Reshaping a minibinder against a DUF695 domain

The binder covered a largely acidic surface on a DUF695 domain-containing protein from Cerasicoccus. This surface comprised a strand with backbone groups available for pairing, a neighbouring patch of methionine and aromatic side chains, and loops bearing aspartate and glutamate.

Target sequence: MSRPSPTKRTARFPEPVPARREGEMDGLPTVMIVNTALKGYAEADEFPYHVRIAVGYQSNDALLGLPTPKEIRTLESLEDSVLAAVRKAGTGHYIGNTSWNGVREYNFYVDEPEAVDARLEKLAEQQHRPIQYEIQEDPDWERVTFFFDYDQ

Starting binder, 87 residues: MTIRVRIKKDKRGLYTVPILIEDNEEAFQELLARLKRLRVKYQTVREEEDGVVRYVAVFATYDEEAVDQILRIIRRFARERGFELEI

Predicted starting complex, target first:
Amino acid sequence: MSRPSPTKRTARFPEPVPARREGEMDGLPTVMIVNTALKGYAEADEFPYHVRIAVGYQSNDALLGLPTPKEIRTLESLEDSVLAAVRKAGTGHYIGNTSWNGVREYNFYVDEPEAVDARLEKLAEQQHRPIQYEIQEDPDWERVTFFFDYDQ
Amino acid sequence: MTIRVRIKKDKRGLYTVPILIEDNEEAFQELLARLKRLRVKYQTVREEEDGVVRYVAVFATYDEEAVDQILRIIRRFARERGFELEI
Repeated sequence: MSRPSPTKRTARFPEPVPARREGEMDGLPTVMIVNTALKGYAEADEFPYHVRIAVGYQSNDALLGLPTPKEIRTLESLEDSVLAAVRKAGTGHYIGNTSWNGVREYNFYVDEPEAVDARLEKLAEQQHRPIQYEIQEDPDWERVTFFFDYDQ
Repeated sequence: MTIRVRIKKDKRGLYTVPILIEDNEEAFQELLARLKRLRVKYQTVREEEDGVVRYVAVFATYDEEAVDQILRIIRRFARERGFELEI
């Protein structure tokens, strides 16, 4: 009877439920990976800083701006580094990513923007591949509503 | 068949118009082709859940007239095909 309630911990850090979604934007294909467990997340104001990280990749004509199989493998390694950098800097949530027109974007919400900025700056200096990122205050999670509320 | 449409406006004044069609790719692609002529920013999603394939297009604009044009096209399309329209 002394165990902490798993319901309260689960509500703040729900078990991830990744989903793959396909579509198009401006006539080009998109692929999204989304953690759907964060739909309607009740504590969004505790993680009020949106982090967008953009990485370029190689495509060919048949893939219309989606990554080649070789680039997918390279992006997996870089993604691990990006996730590690953000998680070392603070507490947050990984919303998901979108691949479109030669760019993969990763989306997080975090509580410690200065620490995340410092870690991402260091990561970008260490990579041969250009990494661009932006951190903006967004306590209502409006910048990622498309990942969750596209059918509402 | 039912076409479901919502109209939302955020704090910045951005209108979003999600449009949902289930299990009818042909109808979705025909409607999408008409709406794309408006040159309004959009993104689509295809997903399958419990054997139902959902086709969604979300149009985004600050221009209320563009929203009216989107709705006009959808209403005409639904009427021409005999589809129900839920807004």

All structures were computer models, and all effects on binding were predicted from them rather than measured. The binder's fourth strand paired with the target, with backbone hydrogen bonds from Thr44 and Arg46 to target Glu24 and Glu22. Binder valines 45, 56 and 58 gathered around target Tyr150, while basic side chains met the surrounding acids. Each trial was compared with the template, meaning the best design up to that point.

Trial 1 made Y42H+V45Y+E47F along the fourth strand. Tyr42 had hydrogen-bonded to target Glu24 and Gly27, Val45 had rested against target Arg21, Phe146 and Tyr150, and Glu47 had hydrogen-bonded to that tyrosine. The variant ranked worse. It could not be placed reliably on the target, so crowding by the two new rings at 45 and 47 was only a possible cause.

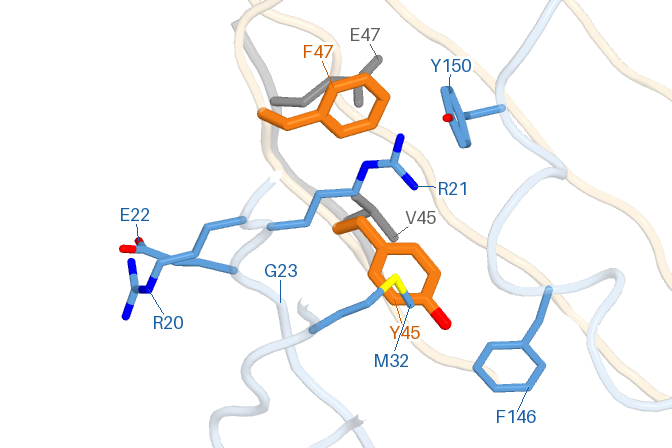
V45Y and E47F near target Arg21, Phe146 and Tyr150, with old side chains gray, new ones orange and target residues blue. The close-ups each come from a single predicted structure, whose polar contacts are dashed; the text follows the consensus of the predictions, so the two can differ.

Trial 2 combined P18L+K41H+T44K+V56M. Pro18, on the third strand, had only grazed the target, while Lys41 had formed a salt bridge with target Asp26, Thr44 had paired with Glu24, and Val56 had leaned on Tyr150 and Asp151. These swaps were predicted to impair binding greatly. No dependable arrangement emerged, although a mostly neutral histidine would probably have weakened the attraction to Asp26.

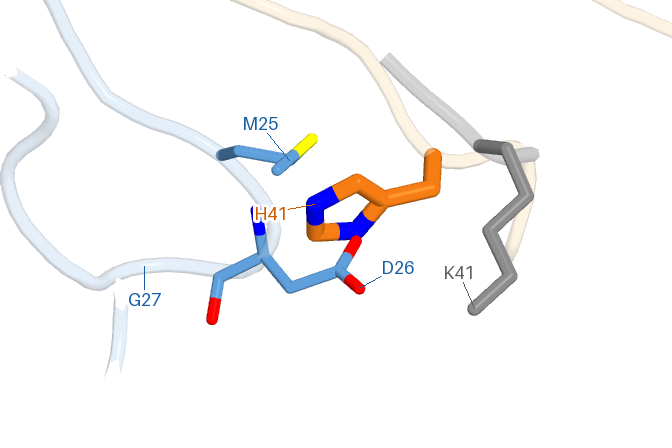
K41H, overlaid on the template's pose, near target Met25, Asp26 and Gly27.

Trial 3, K11R, replaced a loop lysine that formed a salt bridge with target Asp140. Predicted binding was essentially unchanged, and the template kept its lysine. Arginine retained the bridge and added another to target Glu142, but exposed ion pairs compete with water and may have gained little.

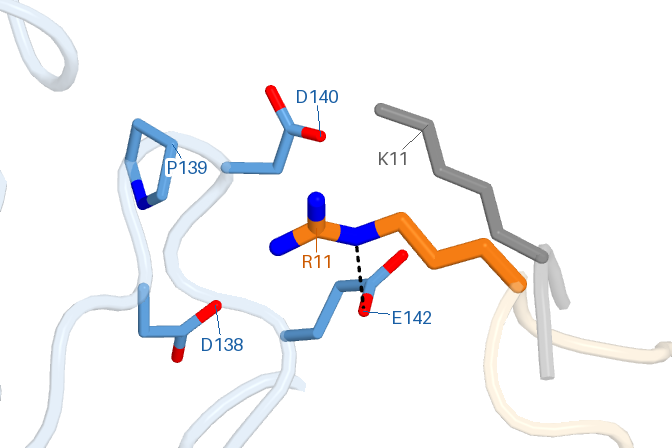
K11R beside target Asp140 and Glu142.

Trial 4, E22V, altered the binder's own Glu22, a third-strand residue with no consistent target contact. It ranked far worse, and the binder's position became uncertain. The contacts did not explain this result.

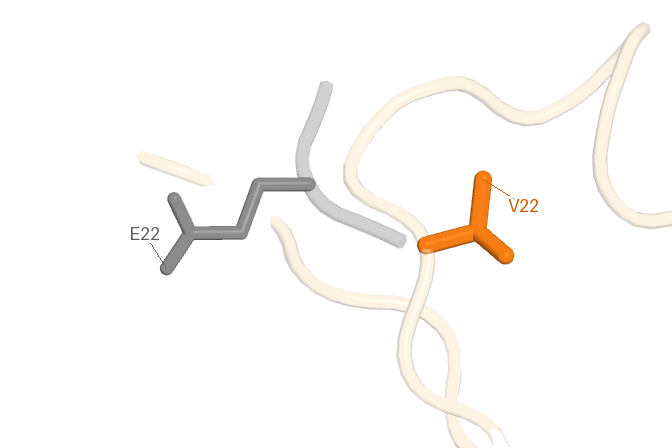
Binder swap E22V, overlaid on the template's pose, with no target residue near enough to draw.

Trial 5 made Y42M+R54H+V56I. Tyr42 had lain against target Glu24 and Asp26. On the fifth strand, Arg54 had formed a salt bridge with target Asp151, which Val56 also touched. The set was expected to hurt binding badly and gave no trustworthy pose. Losing both the tyrosine's hydroxyl and the arginine's charge was a plausible cause.

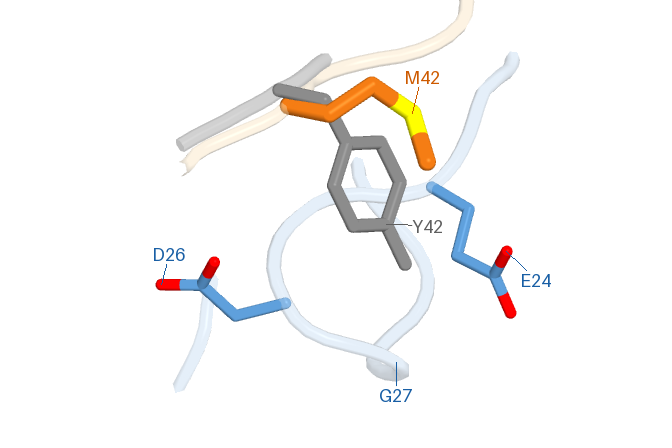
Y42M beside target Glu24, Asp26 and Gly27.

Trial 6, E47K, reversed the charge of a residue that hydrogen-bonded to target Tyr150 and sat near the like charge of target Asp151. It ranked far worse, with no settled placement. Lysine may have been repelled by nearby target Arg21, since even an acidic surface has positive spots.

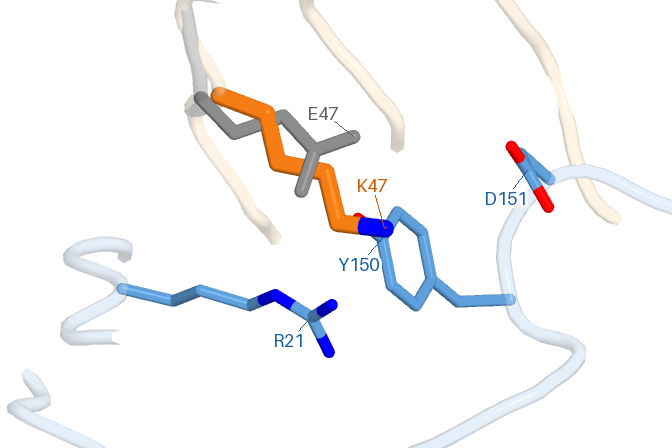
E47K, overlaid on the template's pose, near target Arg21, Tyr150 and Asp151.

Trial 7 applied D10L+R12S+K41R+A60R, still to the starting design. Asp10, on the second strand, had sat near the negative charge of target Glu142, and Lys41 had paired with target Asp26. Arg12 in a loop and Ala60 on the fifth strand had lacked lasting contacts. The combination was predicted to improve binding and became the template. Leu10 now lay against Glu142, Ser12 hydrogen-bonded to it, and Arg41 kept the Asp26 bridge. Arg60 rested on target Phe146 and formed a salt bridge with Asp149. Relieved repulsion and new contacts probably contributed, though no swap could be credited alone.

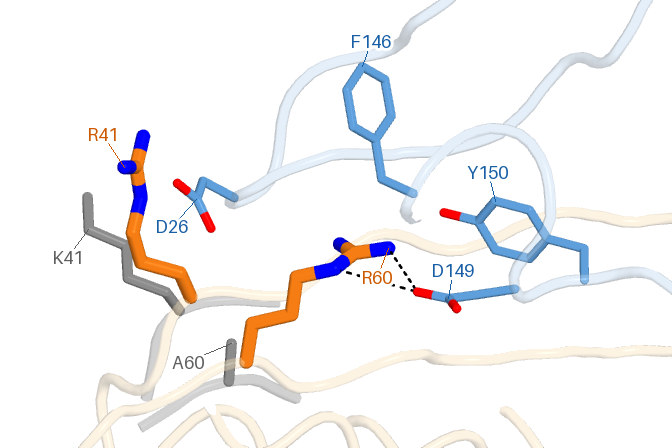
A60R and K41R with target Asp26, Phe146 and Asp149.

Trial 8 made R6G+L10F+P18A+L20K. In this template Arg6 had no regular partner, Leu10 touched target Glu142, and Pro18 and Leu20 brushed target Asp149 and Gln152. The variant ranked worse. Phe10 extended to target Thr145 and Lys20 bonded to the Gln152 backbone, but binder Ser12 lost its backbone bond to Glu142 and Arg60 left target Phe146. Those losses may have outweighed the gains.

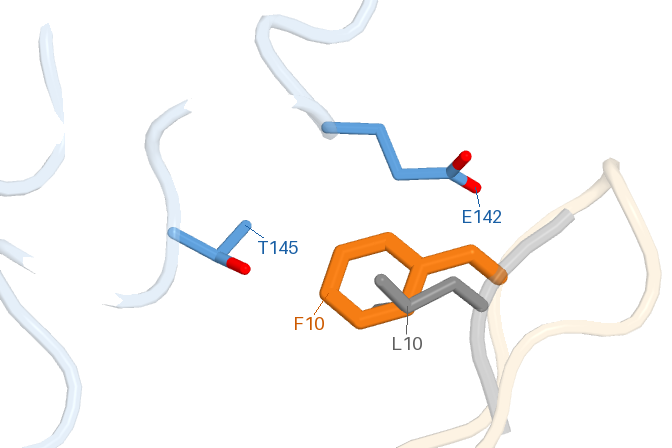
L10F beside target Glu142 and Thr145.

Trial 9, Q43A, shortened a fourth-strand glutamine that touched target Met25, Thr30 and Tyr150 and hydrogen-bonded to the tyrosine. The swap was expected to help binding and was carried forward. Alanine kept only the Met25 contact. A small nonpolar group apparently suited this partly hydrophobic spot, perhaps by letting the strands pair with less crowding.

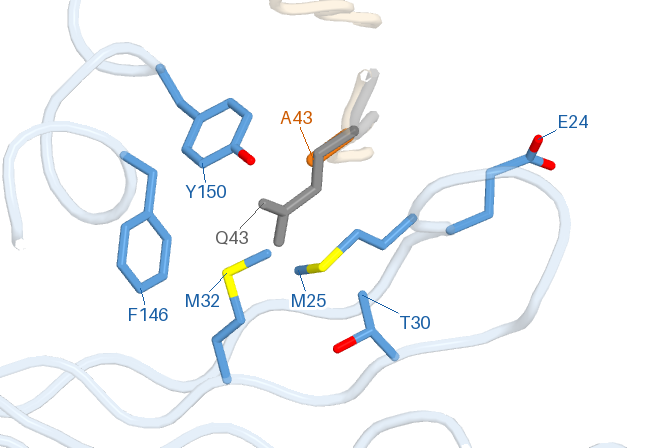
Q43A near target Met25, Thr30 and Tyr150.

Trial 10 combined V45A+E47V+I74V. Val45 had touched target Arg21 and Tyr150, while Glu47 by now formed a salt bridge with Arg21 but remained near target Asp151. Ile74, in the second helix, had no persistent contact. The variant ranked better and became the template. Ala45 kept both partners, Val47 only skimmed them, and Val74 stayed out of contact, while binder Pro18 settled against target Asp149. Less bulk and the removal of a charge near Asp151 were both plausible reasons.

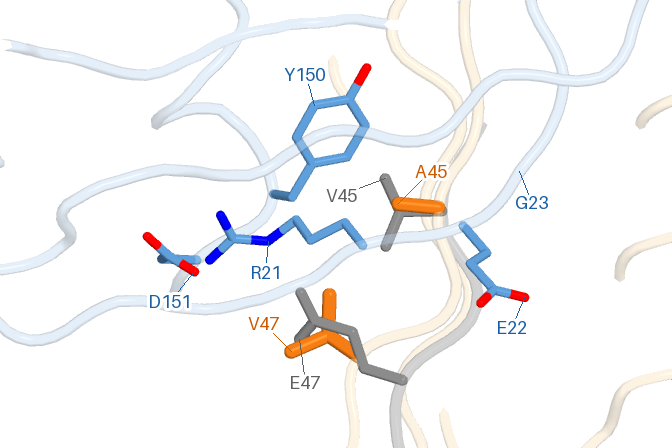
V45A and E47V near target Arg21, Tyr150 and Asp151.

Trial 11 made S12R+P18I+L32Y+T44N. Ser12 had bonded to target Glu142, and Pro18 had touched target Asp149. Leu32, in the first helix, had scarcely reached target Glu24, which Thr44 held through both backbone and side chain. The set was predicted to impair binding. Ile18 kept its contact, but Arg12 lost the Glu142 bonds and approached target Arg143. Tyr32 bonded to Glu24, whereas binder Lys36 and Tyr42 lost hold of it and Asn44 kept only the backbone pairing. Charge repulsion and a disturbed network around Glu24 were the likely costs.

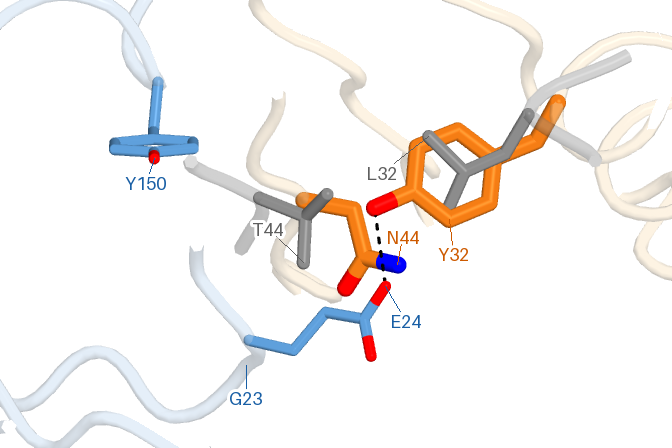
T44N and L32Y near target Gly23 and Glu24.

Trial 12, A43M, lengthened the alanine that rested on target Met25. It ranked worse, even though methionine also reached target Thr30, Met32 and Phe146 and made a backbone hydrogen bond to Tyr150. Alanine had now outranked both a polar and a nonpolar longer residue in single swaps, suggesting that small size mattered more here than added contacts.

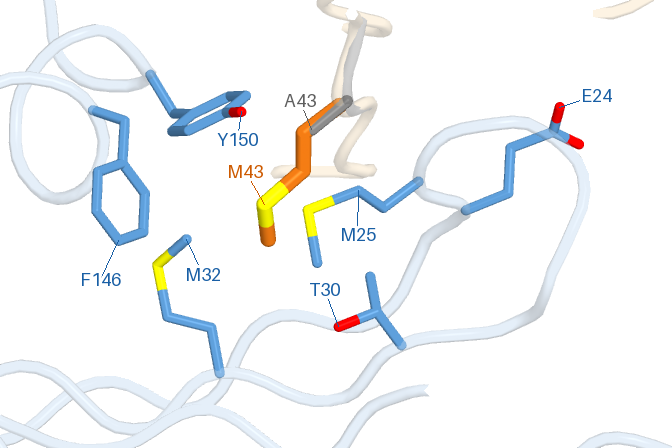
A43M among target Met25, Thr30, Met32 and Phe146.

Trial 13 made L10N+A43L+A45E. Leu10 had touched target Glu142, Ala43 had met Met25, and Ala45 had met Arg21 and Tyr150. The swaps were expected to hurt binding severely, and no convincing pose was found. Added bulk at both alanine sites, with a charge beside the aromatic patch, may have obstructed strand pairing.

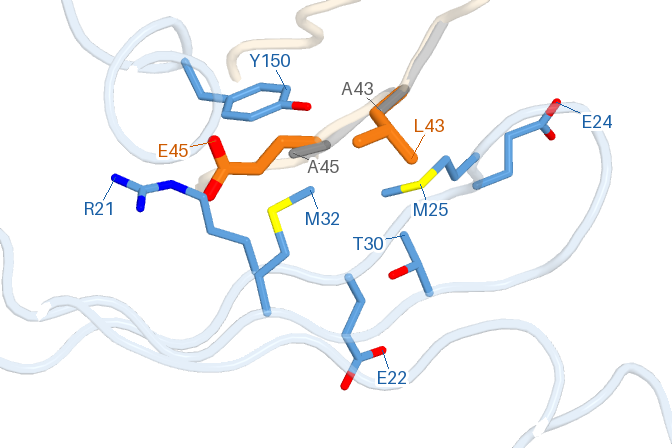
A43L and A45E, overlaid on the template's pose, near target Arg21, Met25 and Tyr150.

Trial 14 combined K11E+S12D+A45L. Lys11 and Ser12 had held target Asp140 and Glu142, and Ala45 had sat against target Arg21 and Tyr150. The variant ranked far worse. Both new acids lost steady contact, probably repelled by the target's acidic loop. Leu45 additionally reached target Met32 and Phe146, but the binder shifted, and its Pro18 and Val58 came away from target Asp149.

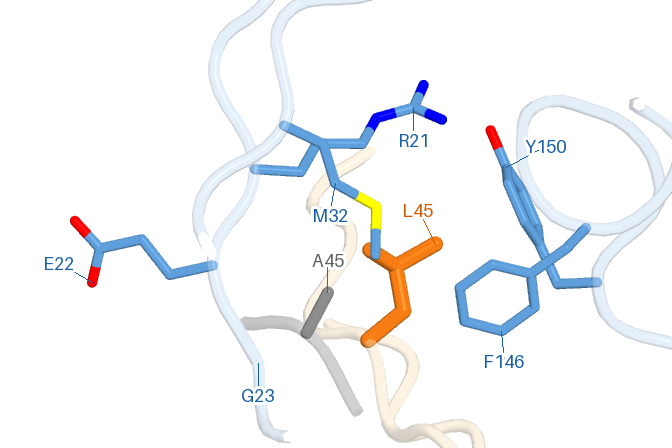
A45L near target Arg21, Met32, Phe146 and Tyr150.

Trial 15, L10N+A43M+A45V, changed the leucine on target Glu142 and the alanines facing target Met25, Arg21 and Tyr150. It was predicted to impair binding greatly. All three new residues kept those partners, and Met43 added target Met32 and Phe146, but binder Ser12 lost its bonds to Glu142 and Pro18 left target Asp149. The penalty exceeded that of A43M alone, suggesting a further cost from Asn10, Val45 or both.

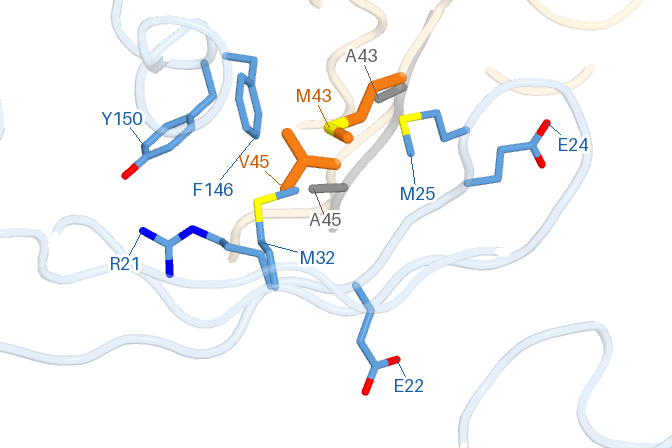
A43M and A45V near target Arg21, Met25, Met32 and Tyr150.

Trial 16 made L10S+K36L+Y42A. Leu10 had lain on target Glu142, Lys36 had reached from the first helix to pair with target Glu24, and Tyr42 had bonded to Glu24, Asp26 and Gly27. The variant ranked far worse. Ser10 and Ala42 made only glancing contacts, Leu36 had no stable partner, and binder Ser12 again released Glu142. The swaps had probably loosened two separate anchors at once.

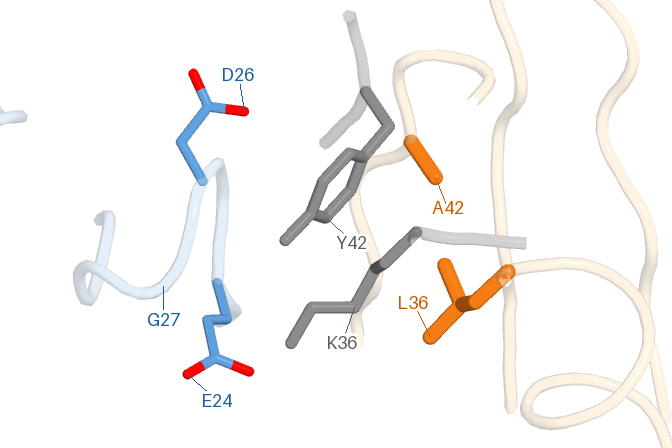
Y42A and K36L near target Glu24, Asp26 and Gly27.

The best design overall came from trial 10 and carried D10L+R12S+K41R+Q43A+V45A+E47V+A60R+I74V. It ranked far better than the start, and its interface was predicted with confidence.

Final binder: MTIRVRIKKLKSGLYTVPILIEDNEEAFQELLARLKRLRVRYATARVEEDGVVRYVAVFRTYDEEAVDQILRIVRRFARERGFELEI

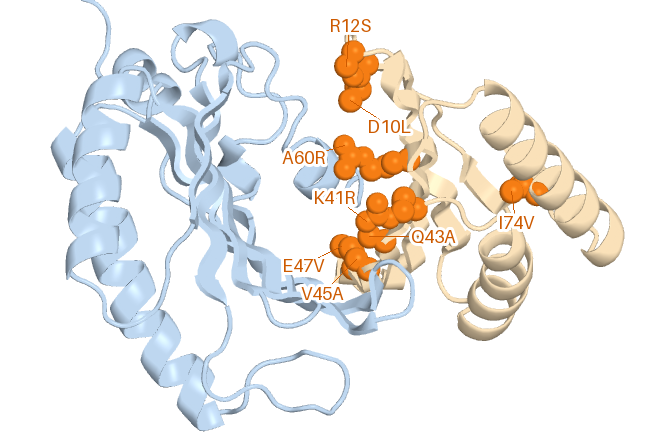
The whole final complex, with the target pale blue, the binder pale orange and side chains that differ from the start as orange spheres.

The predictions favored a binder whose fourth strand paired with target Glu22 through Asp26, with small side chains at 43 and 45 and a neutral valine at 47. Binder Lys36, Tyr42 and Thr44 held target Glu24, while Val56 and Val58 covered target Tyr150. Basic residues at 11, 41 and 60 met target Asp140, Asp26 and Asp149, and leucine at 10 with serine at 12 engaged target Glu142.

Single swaps argued against methionine at 43, lysine at 47 and valine in place of binder Glu22, which hydrogen-bonded to target Gln152 in the final model. Combined swaps suggested, less firmly, avoiding bulk at 45, acids at 10 to 12 and the loss of Tyr42. Overall, the models preferred a compact pairing strand flanked by complementary charges, even when larger side chains touched more of the target.